Substitutions in an antibody Fv against Rickettsia conorii RC1301

The target is the UPF0235 protein RC1301: MDKFYNYNSSSHQALLSFKVKPNSKQNLISNFVIINNIPYLKLSIKAIPEQGKANEEIINYLAKEWKLSRSNIEIIKGHTHSLKTILIKNINEDYLNLIINSYIK

The starting Fv is: VH: EVQLVQSGAEVKKPGASVKVSCKASGYTLTDAIMHWVRQAPGQGLEWIGYINPYSGNPTYRRKFQGRVTMTADTSTSTVYMELSSLRSEDTAVYYCARLDPPGDGPPEDYWGQGTLVTVSS VL: DVQVTQSPSSLSASVGDRVTITCRSSQSVQEFYGLDGLSWYLHKPGKAPQLLIYETSNRASGVPDRFSGSGSGTDFTLTISSLQPEDFATYYCQQDSFLYLTFGQGTKVEIK

The two are predicted to dock like this:
Amino acid sequence: MDKFYNYNSSSHQALLSFKVKPNSKQNLISNFVIINNIPYLKLSIKAIPEQGKANEEIINYLAKEWKLSRSNIEIIKGHTHSLKTILIKNINEDYLNLIINSYIK
Amino acid sequence: EVQLVQSGAEVKKPGASVKVSCKASGYTLTDAIMHWVRQAPGQGLEWIGYINPYSGNPTYRRKFQGRVTMTADTSTSTVYMELSSLRSEDTAVYYCARLDPPGDGPPEDYWGQGTLVTVSS
Amino acid sequence: DVQVTQSPSSLSASVGDRVTITCRSSQSVQEFYGLDGLSWYLHKPGKAPQLLIYETSNRASGVPDRFSGSGSGTDFTLTISSLQPEDFATYYCQQDSFLYLTFGQGTKVEIK
Repeated sequence: MDKFYNYNSSSHQALLSFKVKPNSKQNLISNFVIINNIPYLKLSIKAIPEQGKANEEIINYLAKEWKLSRSNIEIIKGHTHSLKTILIKNINEDYLNLIINSYIK
Repeated sequence: EVQLVQSGAEVKKPGASVKVSCKASGYTLTDAIMHWVRQAPGQGLEWIGYINPYSGNPTYRRKFQGRVTMTADTSTSTVYMELSSLRSEDTAVYYCARLDPPGDGPPEDYWGQGTLVTVSS
Repeated sequence: DVQVTQSPSSLSASVGDRVTITCRSSQSVQEFYGLDGLSWYLHKPGKAPQLLIYETSNRASGVPDRFSGSGSGTDFTLTISSLQPEDFATYYCQQDSFLYLTFGQGTKVEIK
């Protein structure tokens, strides 16, 4: 497994897979887990999984933690599932690589 | 079961607009993006764009930028594609389709039945 | 924008023939845990397109073994090992670049 995200250098966009645990004691990004040969970044979220509360908190937390605009973070698959696909727009690949490598051990 | 049911055929004059609907059932509309694809007579498949019904944000193929508007109504589980300034080359069958994003396991493709739009004087 | 070109535009074949269709993309398809491949669709008039191959070489559910896909980078191939009567259709390759879809122009497979 050579990559932990997909990046399009022509559009400056990234796709990332997350495994989300709602109703947690704190918001925390930990590490990758491999499921069916796909790396999922584990993400704990305090919000309960009701009425989109967890999804809003995911976007807010990623925006704050990674210093990104909220409008550039979009959940594109898995809105009601723990396994989510997230699109990040307008992101520099070197910056993303720096962020993601901090979660690889 | 997942179904995508589109509005009926339309006949339009050049310069008019058409708005095609696509009603989703068997899943929550905001769970996935919705693509629009068309096929003109004797031509291949042509992607128009997609809408994310959760955010309401569309992405359009450059060719259609400025002429196409995609919207979603989550209360009726329906997405819409409106094409303006119609020309004869816009005559086509228009499809909505729920296609899986790359990398999330085996794709589950669902297509609407198609809507014939005829542009003629 | 990504451009995808198929070859040939059409072909005539008989039942039992081996058919090969090629697809070339203007941008390298990402190779990332099987996700960055190219898809193949079958399309018959009056019906919705049918997914045959996803991620370069994986057959979709219910697709017969005679269909196979291969390739990497910019060059991809769909092979039908022994053409059947129901296989006369138009075939499209499709590249998905972060939900921006590009279809090839199509290859019509006709009965000889």

Binder residues are labelled heavy or light, and unlabelled residues belong to the target. Numbering runs sequentially along each chain and follows no antibody scheme.

In the starting complex, the heavy chain meets the strand from E74 to K77 and the following loop at H79. The light chain covers K3 to N8, Q13 to L15 and N37 to P39, and also reaches I76. Each mutant is built on the running best, initially the starting Fv, and compared with it. All structures and outcomes here are computed predictions, and none has been checked by experiment.

1. The first mutant combines heavy T to Y at position 30 with light F to G at position 98. The threonine's backbone hydrogen-bonds to H79, and the phenylalanine lies against N6 to N8 and Q13 to L15. The pair is predicted to be tolerated, without gain, and is not kept. Heavy Y30 retains the bond and adds contact with H79 and T80, while light G98 only grazes the target. A gain may offset a loss, but the two effects cannot be separated.

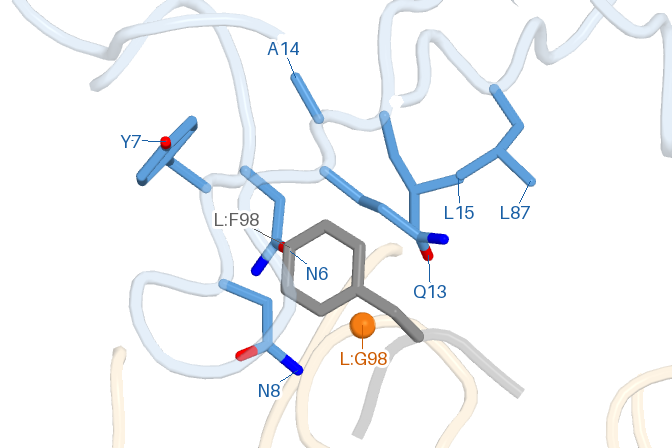
Light F to G at position 98 beside N6 to N8 and Q13 to L15, with the old side chain gray, the new one orange and target residues blue. Throughout, dashed lines are the polar contacts of just the one model drawn; the text counts only contacts that most of the models share.

2. In CDR-H3, heavy D to P at position 104 replaces an aspartate that hardly reaches I38 and Y40. This is predicted to be highly advantageous and becomes the running best. The pose shifts, and the proline rests against Y40 and L83 while its backbone hydrogen-bonds to K77. The benefit probably comes from turning a nearly idle position into a contact.

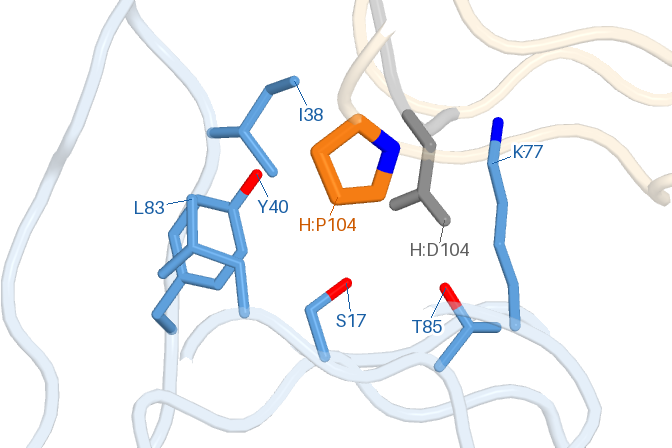
Heavy D to P at position 104, with I38, Y40, K77 and L83.

3. Heavy P to F at position 104 comes with light Y to L at position 33. The proline contacts Y40, K77 and L83; the tyrosine covers N37 to P39 and bonds to the K3 backbone. The prediction is severely damaging, so both substitutions are dropped. In a shifted pose, heavy F104 meets L15, S17, I38 and T85, and light L33 touches M1 and P39. Losing the tyrosine's ring and hydroxyl may be costly, though either change could be responsible.

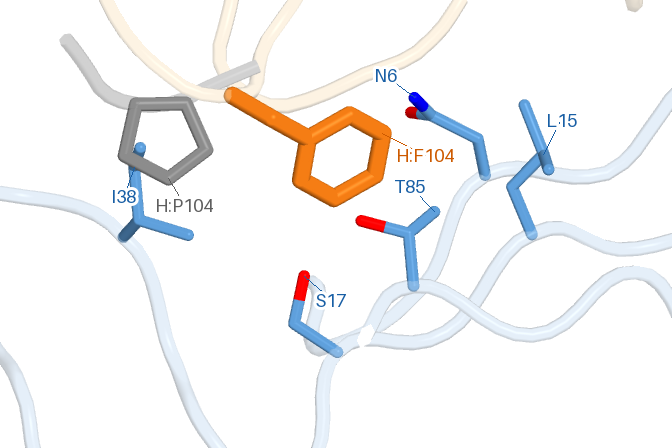
Heavy P to F at position 104 near L15, S17, I38 and T85, with the old binder laid onto the new pose.

4. Heavy N to K at position 57 and light S to N at position 97 alter residues that only brush S71 and N8, respectively. Together they are predicted to be damaging, and the running best stands. The lysine hydrogen-bonds to the S71 backbone and the new asparagine to N8, but the pose moves and heavy D31 loses its hold on H79. The rearrangement may cost more than the new bonds return.

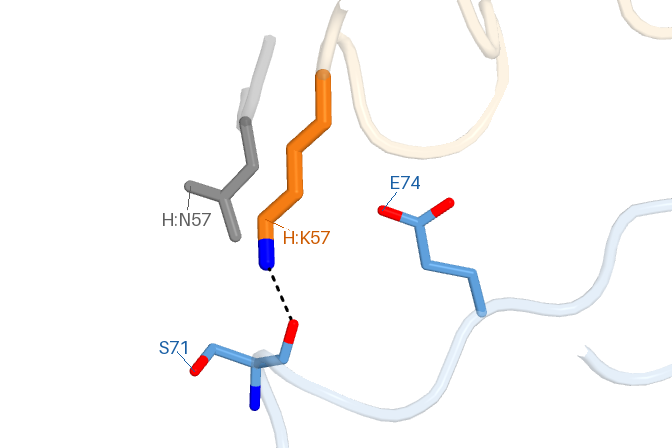
Heavy N to K at position 57, with S71 and E74.

5. This mutant carries heavy I to L at position 33, heavy P to G at position 102, light V to I at position 29 and light Q to P at position 30. Heavy I33 sits against I76, heavy P102 grazes K77 and T85, light V29 has no stable contact, and light Q30 bonds to N6 and the Y7 backbone. Predicted to be severely damaging, the set is discarded. No reliable bound arrangement emerges, so contacts cannot explain the result. Removing one proline and adding another might distort two loops.

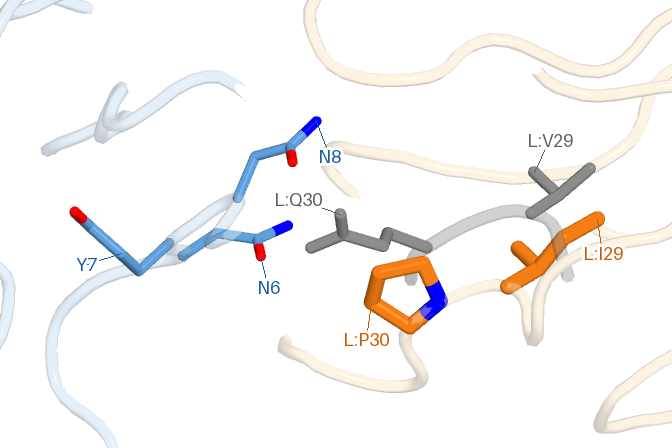
Light Q to P at position 30 and V to I at position 29, with N6, Y7 and N8.

6. Heavy P to E at position 104 replaces the proline that contacts Y40, K77 and L83. The change is predicted to be slightly advantageous and is carried forward. The glutamate lies against T85 and hydrogen-bonds to it, and a shift in pose lets heavy D31 bond to the backbone from G78 to T80. Being longer than the original aspartate, glutamate may reach a partner that the shorter acid cannot.

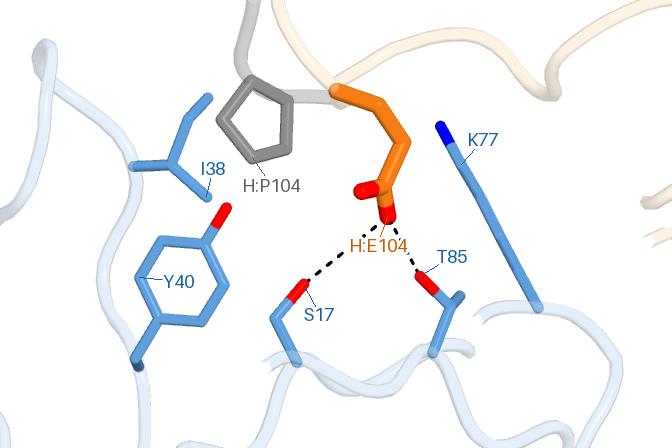
Heavy P to E at position 104 near Y40, K77 and T85, with the old binder laid onto the new pose.

7. Heavy E to F at position 104 exchanges that glutamate, bonded to T85, for an aromatic ring. This is predicted to be advantageous, giving a new running best. The ring contacts L15, S17 and T85, a partly nonpolar surface that probably suits it better than it suits a charge. The result also points to light L33 as the likelier problem in mutant 3.

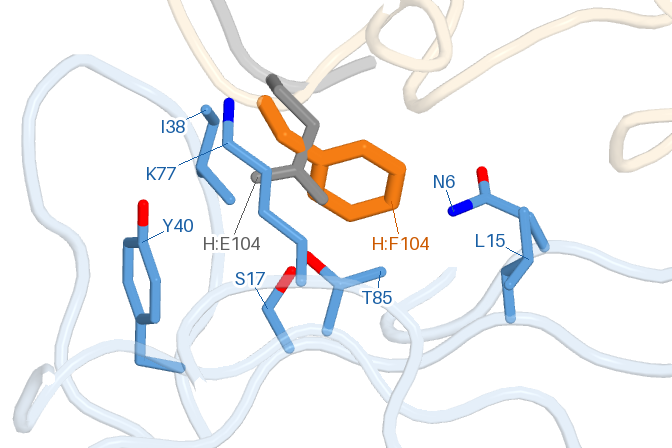
Heavy E to F at position 104, with L15, S17 and T85.

8. In CDR-H1, heavy A to H at position 32 accompanies heavy I to V at position 33. The alanine scarcely reaches I76, while the isoleucine rests on it. The pair is predicted to be advantageous, and both are kept. Heavy H32 now lies against K77, and the smaller heavy V33 still meets I76. Fuller coverage of this strand is a plausible reason, although neither substitution is tested alone.

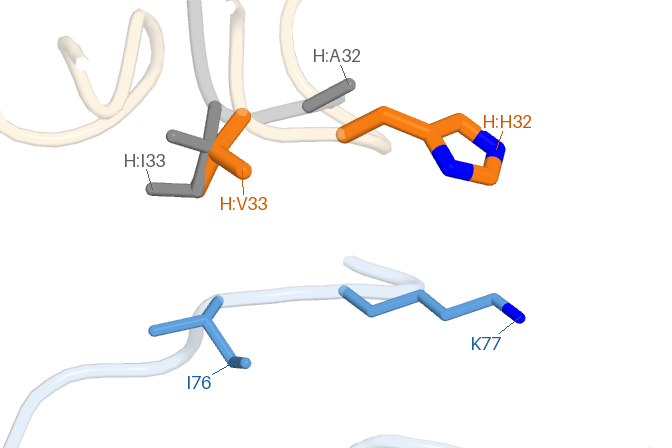
Heavy A to H at position 32 and I to V at position 33, with I76 and K77.

9. Light S to N at position 97, now alone, replaces a serine in marginal contact with N8. The predicted effect is neutral, so the serine stays. The asparagine hydrogen-bonds to N8, while heavy-chain bonds to H79 and E56 disappear. A new hydrogen bond may add little when both partners could otherwise bond to water.

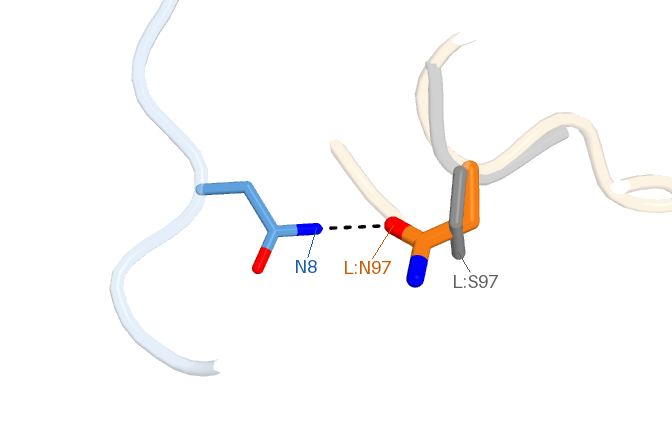
Light S to N at position 97, with N8.

10. Light Y to N at position 33 removes a ring that lies across F4, Y5, N6 and P39, at a residue whose backbone bonds to N6. The substitution is predicted to be severely damaging and is rejected. Of those contacts, only the backbone bond survives. This single change suggests that the broad side-chain contact matters, and that a small polar group cannot replace it.

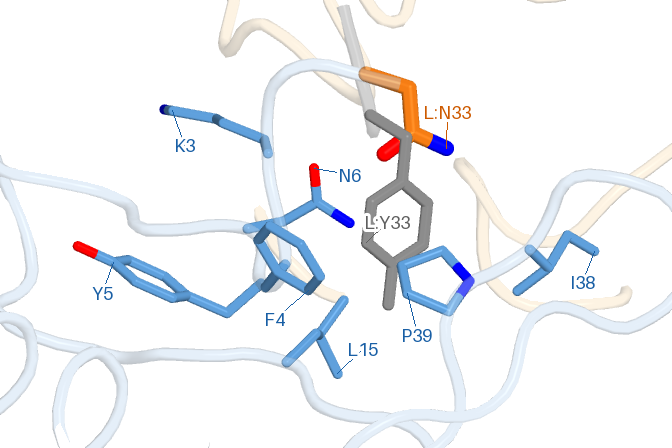
Light Y to N at position 33, with F4, Y5, N6 and P39.

11. Heavy H to Y at position 32 is paired with light E to L at position 31. The histidine rests on K77, and the glutamate skims N6. The combination is predicted to be tolerated, leaving the running best unchanged. Heavy Y32 keeps the K77 contact, so either ring seems to serve. Light L31 settles against N6 without evident benefit to the pair.

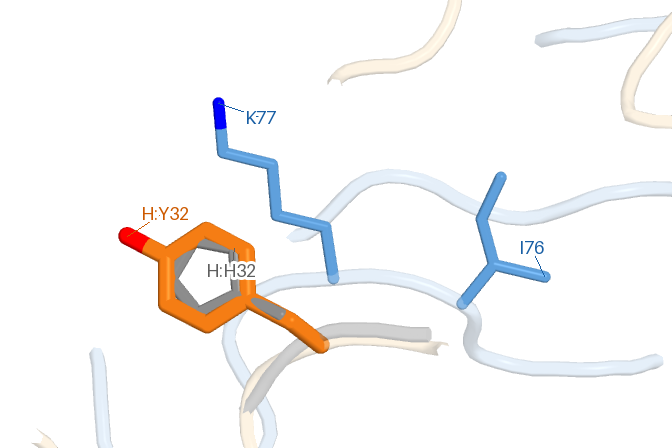
Heavy H to Y at position 32, with I76 and K77.

12. Heavy T to H at position 30 changes a residue that bonds to H79 through its backbone. The prediction is essentially unchanged, and threonine is retained. Histidine preserves the bond and adds contact with H79 and T80, as tyrosine does in mutant 1. The backbone probably matters more here than the side chain.

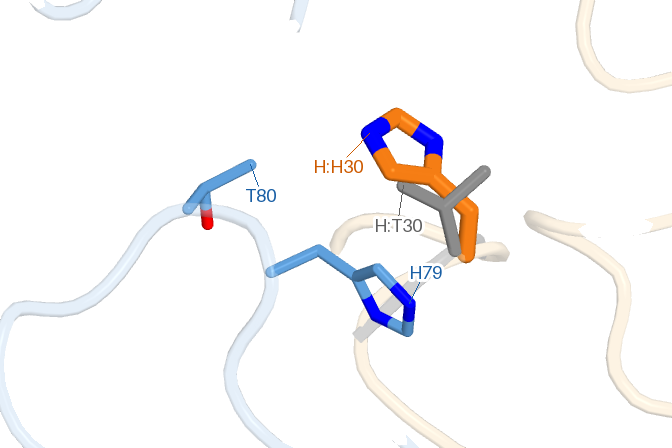
Heavy T to H at position 30, with H79 and T80.

13. Heavy N to Q at position 52 joins three light substitutions: Q to E at position 30, E to S at position 31 and Y to L at position 33. Heavy N52 bonds to E74 and the I75 backbone, and light Q30 to N8 and the Y7 backbone. Light E31 grazes N6, and light Y33 covers F4 to N6 and P39. This mutant is predicted to be severely damaging and is set aside. Heavy Q52 keeps E74 but loses I75, and light E30 trades its bonds for a salt bridge to K3, close to the like charge of E93. Light S31 has no lasting contact, and light L33 touches only D2. Loss of the tyrosine is again a likely contributor.

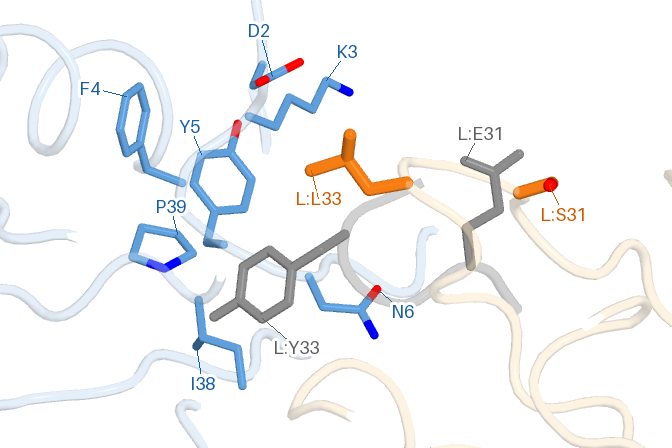
Light Y to L at position 33 and E to S at position 31, with D2 to N6 and P39.

14. Heavy G to E at position 103 and F to P at position 104 are combined with light F to Y at position 32 and S to N at position 97. Heavy G103 just reaches I38, and heavy F104 contacts L15, S17 and T85; light F32 rests on L15, and light S97 brushes N8. The set is predicted to be slightly advantageous, and all four are carried forward. Heavy E103 lies against I38 and forms a salt bridge with K77, while heavy P104 meets N37 and I38. Light Y32 contacts N6, and light N97 stays marginal. The added salt bridge may help, but its share is not isolated.

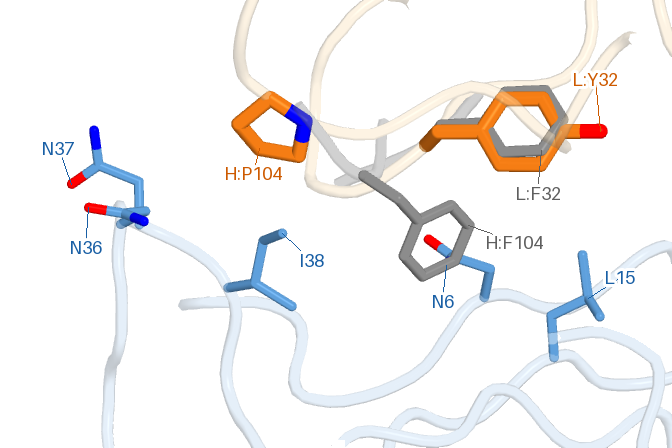
Heavy F to P at position 104 and light F to Y at position 32 near N6, L15, N37 and I38, with the old binder laid onto the new pose.

15. Light Q to K at position 30 comes with light Y to F at position 33. The glutamine bonds to N8 and the Y7 backbone; the tyrosine bonds to N6 and S17 and lies against N6 and P39. The result is predicted to be damaging, and neither is kept. Light K30 forms a salt bridge with E93 but approaches the positive K3, and light F33 touches K3 and P39 without hydrogen bonds. Lost bonds at either position could account for the decline.

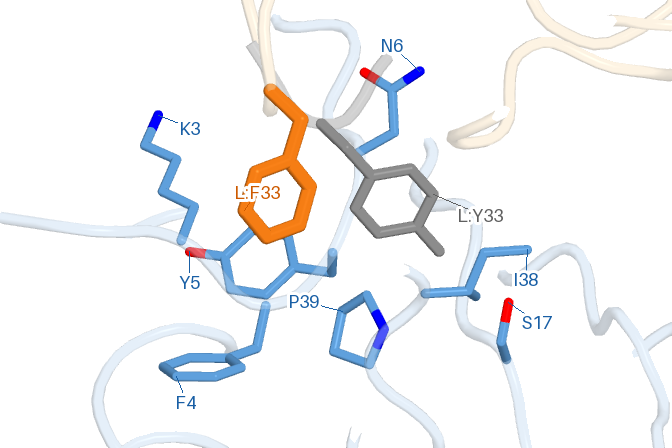
Light Y to F at position 33, with K3, N6, S17 and P39.

The best design overall is mutant 14, predicted to be far better than the start. It carries heavy H32, V33, E103 and P104, and light Y32 and N97.

Its sequence is: VH: EVQLVQSGAEVKKPGASVKVSCKASGYTLTDHVMHWVRQAPGQGLEWIGYINPYSGNPTYRRKFQGRVTMTADTSTSTVYMELSSLRSEDTAVYYCARLDPPEPGPPEDYWGQGTLVTVSS VL: DVQVTQSPSSLSASVGDRVTITCRSSQSVQEYYGLDGLSWYLHKPGKAPQLLIYETSNRASGVPDRFSGSGSGTDFTLTISSLQPEDFATYYCQQDNFLYLTFGQGTKVEIK

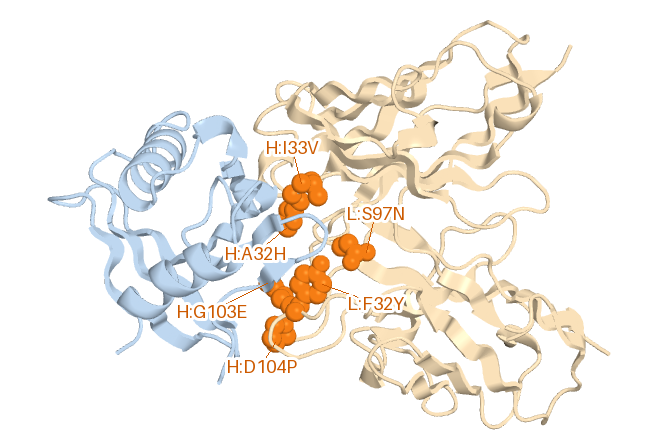
The whole final complex, with the target pale blue, the binder pale orange and side chains that differ from the start as orange spheres.

Along the target's E74 to H81 segment, the predictions favor a heavy chain that matches each residue's chemistry. Polar heavy N52 and S55 bond to E74, nonpolar heavy V33 covers I76, and heavy D31 bonds to the loop. K77 is met by a ring at heavy 32 and acids at heavy 100 and 103. Heavy 104 does best with a residue that reaches the target: proline, glutamate and phenylalanine all outrank aspartate, with phenylalanine leading among single substitutions and proline present in the best combination.

On the light chain, the predictions favor tyrosine at position 33, against N6 and P39, and less certainly glutamine at position 30, bonding to Y7 and N8. Light F98 makes broad contact, though it is not shown to be essential. The changes to avoid are a smaller side chain at light 33 and probably proline or a charge at light 30, which lies within reach of both K3 and E93. Extra contacts at heavy 30 or light 97 bring no predicted gain on their own.